Student: The target is the putative ribosomally synthesized peptide with SipW-like signal peptide from Antricoccus suffuscus: MCAALGLVGYATSAAFTDAGSVGASFVSGKLDLSVSDGTTPGQGAPTPYPFNALTVDGMYPGGPASYAELRLVNSGTLPLTVTTIGSSAATAGSSTTAQADALGTAVRLRFVTLGPSDVCNANFMDVVNGSGTGSPIPTTVNVSAQQGATLGAGANWRLCFKLAIPADTVPPAAAQGASMRVMLAVDARQVQP

The starting minibinder is: GRSVIVEEVPPVPDVPPTLVNDPEDLAALAARAAARADGDEEYYYLIPDEDGNAVNYRIRVRN

Structure prediction before any mutation:
Amino acid sequence: MCAALGLVGYATSAAFTDAGSVGASFVSGKLDLSVSDGTTPGQGAPTPYPFNALTVDGMYPGGPASYAELRLVNSGTLPLTVTTIGSSAATAGSSTTAQADALGTAVRLRFVTLGPSDVCNANFMDVVNGSGTGSPIPTTVNVSAQQGATLGAGANWRLCFKLAIPADTVPPAAAQGASMRVMLAVDARQVQP
Amino acid sequence: GRSVIVEEVPPVPDVPPTLVNDPEDLAALAARAAARADGDEEYYYLIPDEDGNAVNYRIRVRN
């Protein structure tokens, strides 16, 4: 007497949405954000980008500024909105975390949107677009959907960055001779249809 | 002379604002708009407040 083997319909088909994966691609001196086919709701690239084009070695109060362009590129297939742009300091060279953090408090990071014909340089940042110094590192700016840029597939948002230590700055002692790497964390979310 | 009106406005759907991350730039941007405008012009900026929340501004130059 054989018992009939019924197929156990244990379908472990989790409807596998590819929800765990939103890739961001970063190009040297440029930030490319990609949002895979709706698998990660409203998320940009959470991985901090090492913004090495901004030179931080040898900076001193009133010294030369460093300027660099970064592009936030929607390399995905769905529209997205950038929600936050955050800066942080990472260790560089032989500096400790305390030294990198101290240098971050002394520097000022400024960034301004570049239009299609603008060039990221001292004239653009210091003459055309005011004379502000920016914010210390770390700082996060919330540019939410009500007040931020929406990027269609393949569109980009160009930003000019300026890094300097203002002339009237008295840096912490730990910042003396310190190095750091500027890290940028850019978050975005998918635009709902 | 010219007048410059700076006002907080809702986002304008088809006019992407220029992001400027330093609120102390607002006065300089207004002064620069007054100096460079040729007639009546409008400029739109997205500038964070003290809490880091970006605010939409319209700078209007009136003759």

Tutor: Every structure and binding outcome here is a computed prediction, not a measurement.

Student: So if I introduce V20L and D25N into the binder, does predicted binding go down?

Tutor: Yes, it drops, so the starting design remains our template. Its loop residue V20 rests against target V112, while D25, in the first helix, forms a salt bridge with target R110 and hydrogen-bonds to the target backbone at G132. The variant cannot be placed reliably. Losing the charge may hurt, but leucine's extra bulk could too.

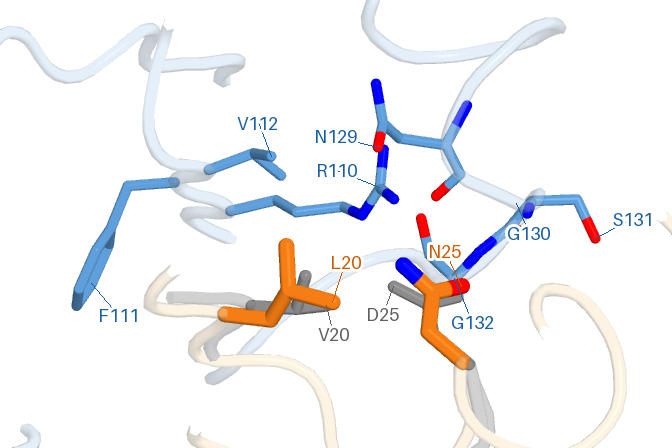
D25N and V20L overlaid on the template's pose near target R110, V112 and G132, with old side chains gray, new ones orange and target residues blue. In every panel, a dashed line is a polar contact in that particular model; the text counts only contacts that most of the models share.

Student: Is the P17A, V20F variant going to bind the target worse?

Tutor: Yes, it is predicted to be worse. In the binder's loop, P17 only grazes target T113, and V20 meets target V112. Alanine may loosen the loop while phenylalanine demands more room, but the new contacts are too uncertain to tell.

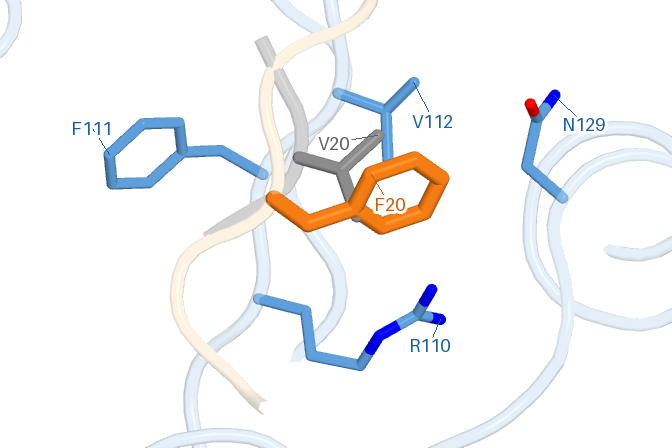
V20F beside target R110, F111, V112 and N129.

Student: Does V20F with N63D leave affinity intact?

Tutor: No, predicted affinity drops. The binder's terminal N63 has no lasting target contact, and no dependable arrangement emerges for the variant. Suspicion falls on V20F, shared with the previous variant, although neither isolates it.

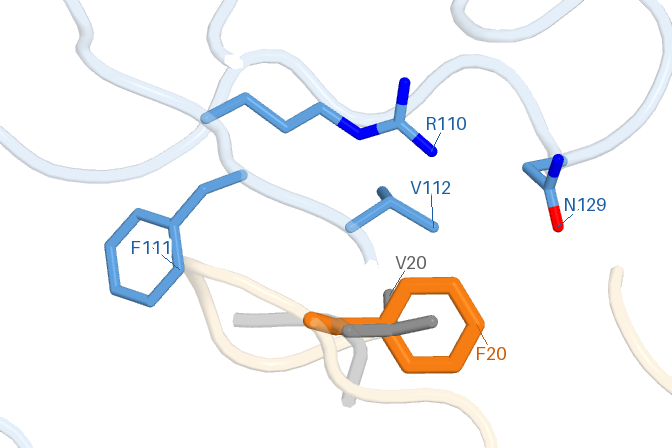
V20F overlaid on the template's pose near target V112 and N129.

Student: If I introduce L46V and G52A, does binding go down?

Tutor: Yes, modelled binding drops. L46, on the binder's second strand, lies against target V143 and Q147, and G52, on the third, pairs backbone to backbone with target N142. The shorter valine may not reach as well, though the variant's placement is unresolved.

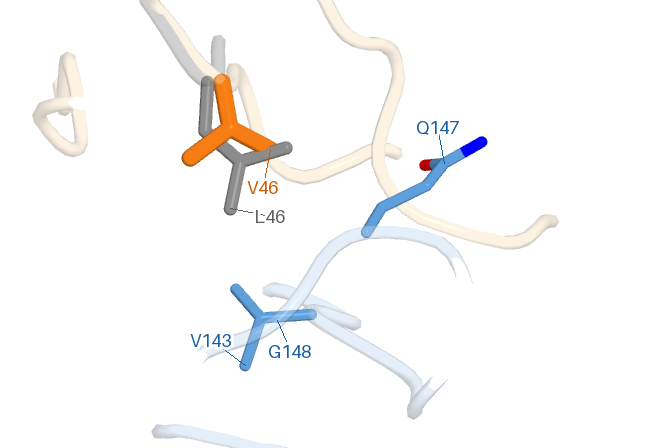
L46V overlaid on the template's pose near target V143 and Q147.

Student: Is the P13A, G52M variant going to bind worse?

Tutor: No, it is predicted to bind far better, and it becomes the template. Binder M52 keeps the backbone bond to target N142 and adds packing against target T139 and V141, which suit a flexible, nonpolar side chain. In the binder's loop, P13 has no steady contact, whereas the backbone of A13 hydrogen-bonds to target Q147. Either edit, or both, could supply the gain.

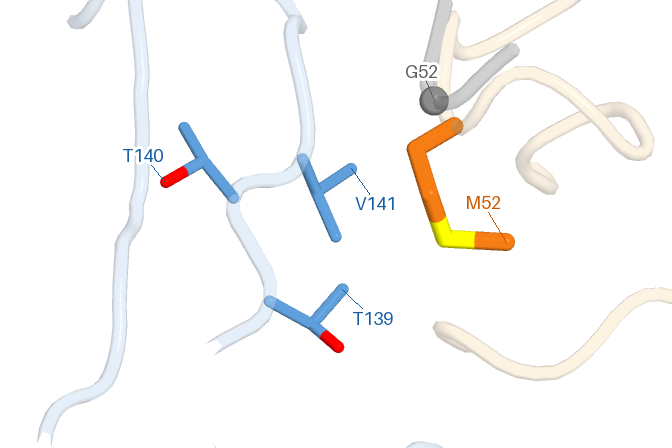
G52M beside target T139, T140 and V141.

Student: Do L46A and N56S leave this template's affinity intact?

Tutor: No, predicted affinity drops sharply. Binder L46 now sits against target V143 and Q146, and N56, on the binder's third strand, hydrogen-bonds to that same glutamine. The variant finds no convincing fit, perhaps because shortening both side chains removes packing and polar contact from one patch.

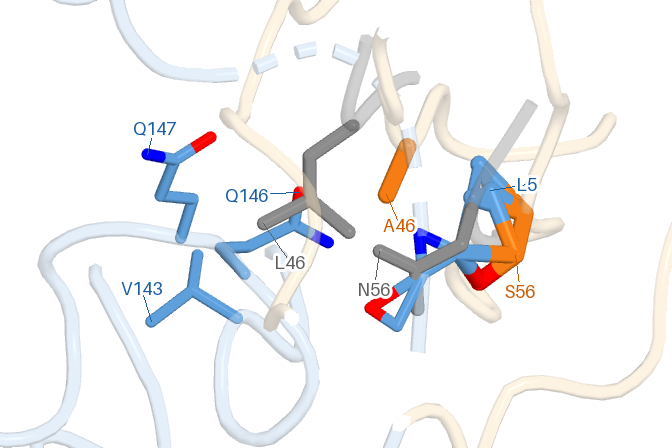
L46A and N56S near target V143, Q146 and Q147.

Student: So if I introduce L19I and R32H, does binding go down?

Tutor: Yes, computed binding drops a long way, with no trustworthy complex. The binder's loop residue L19 nestles against target F111 and W157 while its backbone bonds to target T113. Its helical R32 touches target V128 and hydrogen-bonds to that backbone. Isoleucine branches earlier and may fit the aromatic rings poorly, while histidine lacks arginine's reach.

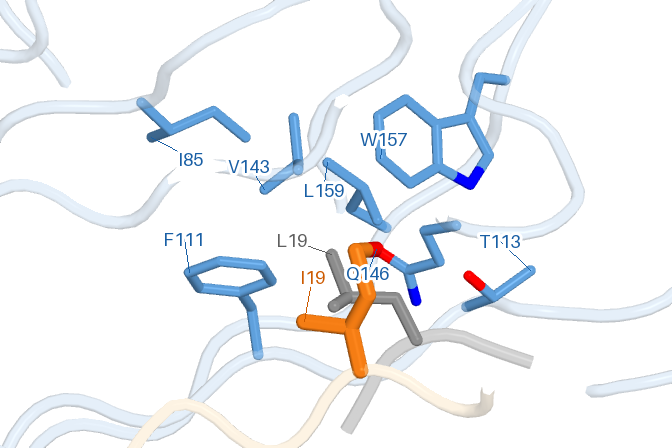
L19I among target F111, T113, V143 and W157.

Student: Is the D14N, D25Q variant going to bind worse?

Tutor: Yes, far worse in the prediction. The binder's loop loses D14's faint contact with target Q147. Neutral Q25 gives up the salt bridge to target R110 and hydrogen-bonds to target S131 and the backbone of N129 and G130. The binder shifts, and its D22 and L29 lose their packing against target G134 and N129, respectively. I infer that the charge pair helps position the helix.

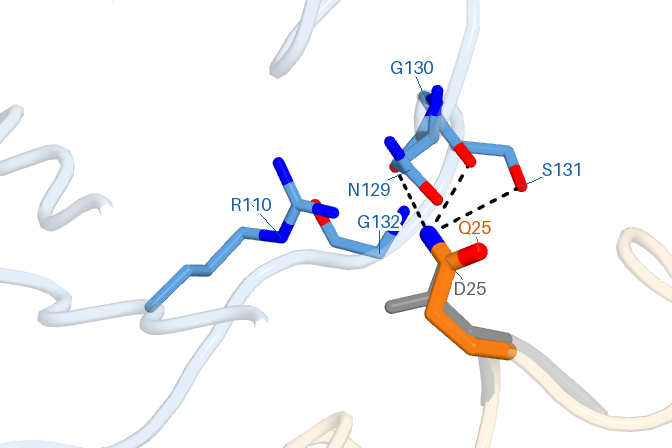
D25Q near target R110, N129, G130 and S131.

Student: Do T18I and L46S leave affinity intact?

Tutor: No, expected affinity falls steeply, and the binding geometry is unclear. The binder's loop residue T18 only brushes target V112 and T113. L46S looks the likelier cause, since it offers a small polar group to nonpolar target V143, but T18I may contribute.

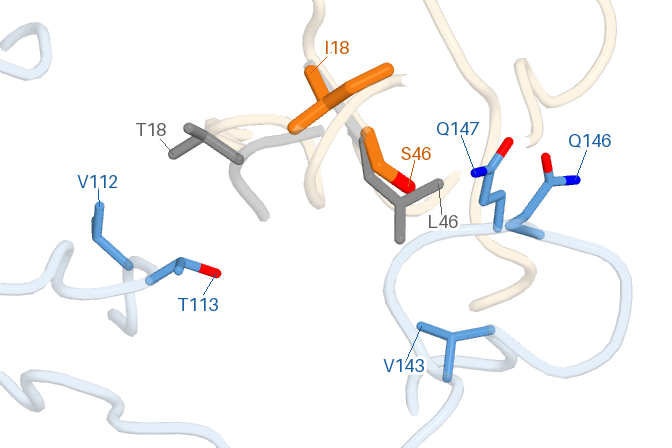
T18I and L46S overlaid on the template's pose near target V112, T113, V143 and Q146.

Student: If I introduce D25E and P48S, does binding go down?

Tutor: Yes, predicted binding drops heavily, leaving the new contacts unknown. Glutamate keeps the charge that pairs with target R110, but its length may disturb the bonds to the target backbone at S131 and G132. Meanwhile, serine removes the proline ring through which the binder's second strand touches target V141.

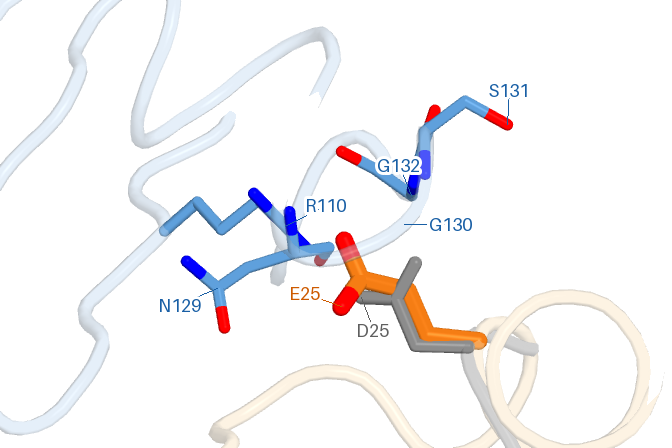
D25E overlaid on the template's pose near target R110, S131 and G132.

Student: Is the P11T, L19I variant going to bind worse?

Tutor: Yes, it is modelled as far worse, with no settled placement. The binder's loop residue P11 merely skims target A145, Q146 and Q147. L19I again accompanies a large loss, suggesting that target F111 and W157 prefer leucine's shape, though a partner edit clouds both cases.

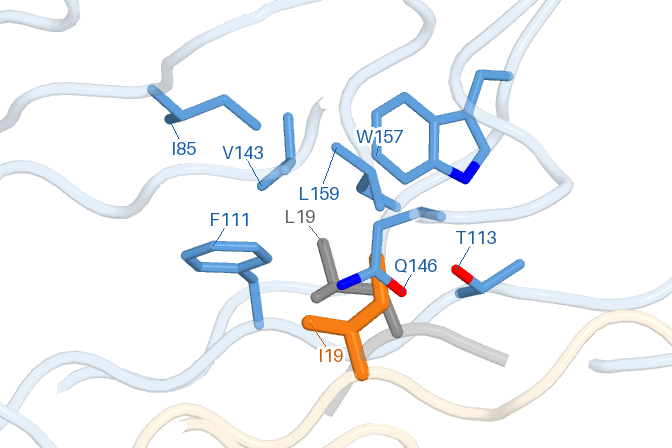
L19I near target I85, F111, W157 and L159.

Student: Do R32K and V55Y leave affinity intact?

Tutor: No, computed affinity drops greatly, and the complex is uncertain. Lysine stays positive but may not reproduce arginine's hydrogen bond to the backbone of target V128. V55, on the binder's third strand, has no persistent target contact, so the contacts cannot explain any effect of tyrosine.

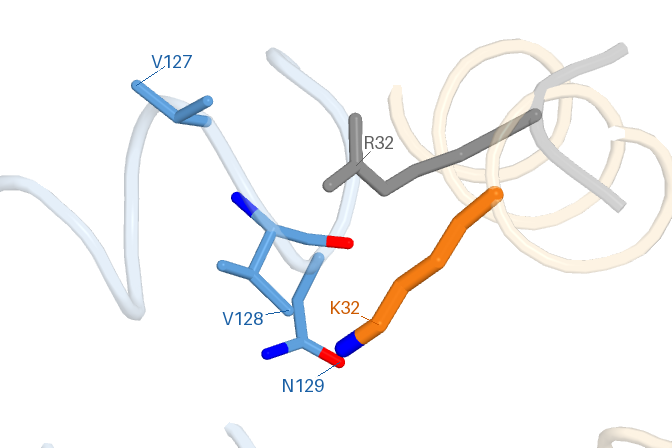
R32K overlaid on the template's pose near target V127, V128 and N129.

Student: So if I introduce L29I and L46W, does binding go down?

Tutor: Yes, it is predicted to drop sharply. The binder's helical L29 leans on target N129, and its L46 on target V143 and Q146. Neither replacement can be located with confidence. Isoleucine suits helices less well, and tryptophan may be too bulky. Together with the smaller replacements, this hints that position 46 needs something close to leucine's size.

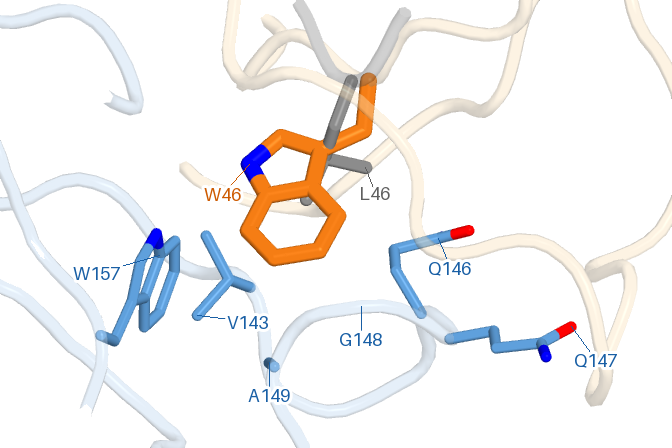
L46W overlaid on the template's pose near target V143, Q146 and W157.

Student: Is the P17A, V20F variant of the current template going to bind worse?

Tutor: No, it is predicted to bind better, and it becomes the template. Binder F20 keeps the contact with target V112, and its larger ring also reaches target N129. Binder position 17 trades packing against target Q147 for a light touch on T113. Binder R32 gains a hydrogen bond to target N129, while binder L29 and P48 lose their packing against target N129 and V141, respectively.

The same pair does worse on the starting design, so its effect depends on P13A, G52M or both. Perhaps those edits seat the binder in a way that accommodates the ring.

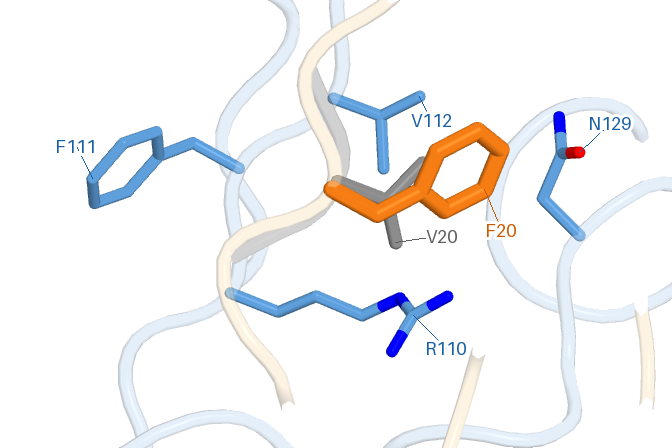
V20F beside target F111, V112 and N129.

Student: Do P16I and E24V leave affinity intact?

Tutor: No, predicted affinity drops. In the binder's loop, I16 loses proline's slight contact with target Q147. In its helix, V24 presses against target S131 and G132, where glutamate only grazes S131. Binder R32 and P48 regain packing against target V128 and V141, but binder T18 and D22 lose theirs against target T113 and G132, and D25 loses its salt bridge to target R110. The added packing apparently cannot repay those losses.

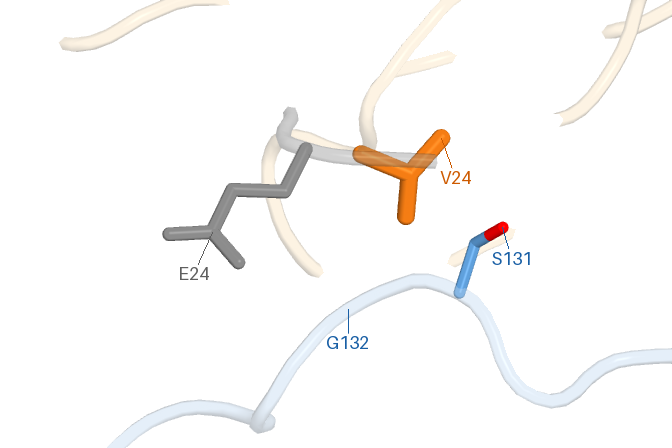
E24V beside target S131 and G132.

Student: Which design comes out best overall?

Tutor: The template carrying P13A, P17A, V20F and G52M. It has a confidently modelled interface and is predicted to bind far better than the start: GRSVIVEEVPPVADVPATLFNDPEDLAALAARAAARADGDEEYYYLIPDEDMNAVNYRIRVRN

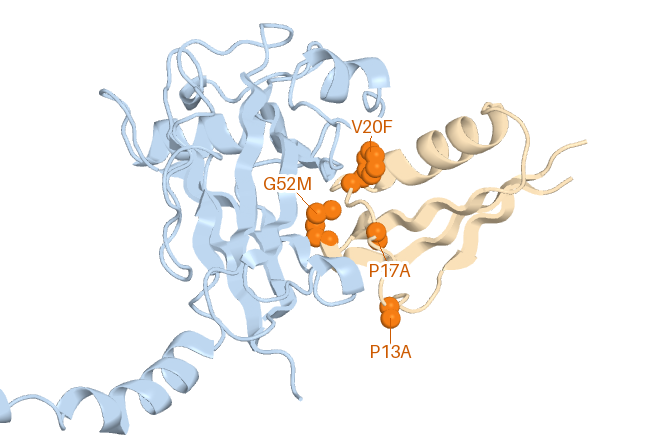
The whole final complex, with the target pale blue, the binder pale orange and the side chains from P13A, P17A, V20F and G52M as orange spheres.

Student: What does this target want from a binder?

Tutor: The predictions favor backbone pairing supported by well-fitted nonpolar side chains. In the binder's loop, L19 and N21 pair with target T113 and F111, and the leucine fits against target F111, V143 and W157. On its strands, M52 and A54 pair with target N142, methionine covers target T139 and V141, and a medium-sized L46 meets target V143. Binder F20 spans target V112 and N129, but is favored only alongside A13, A17 and M52.

They also favor polar groups with the right reach: binder D22 for the target backbone at T133 and G134, a short, acidic D25 for target R110, and a long R32 for target V128 and N129.

They argue against neutralizing or lengthening binder D25, changing L19's branching, resizing L46 or shortening R32, although each warning rests on paired edits. And edits disfavored on one template may deserve another look once the template changes.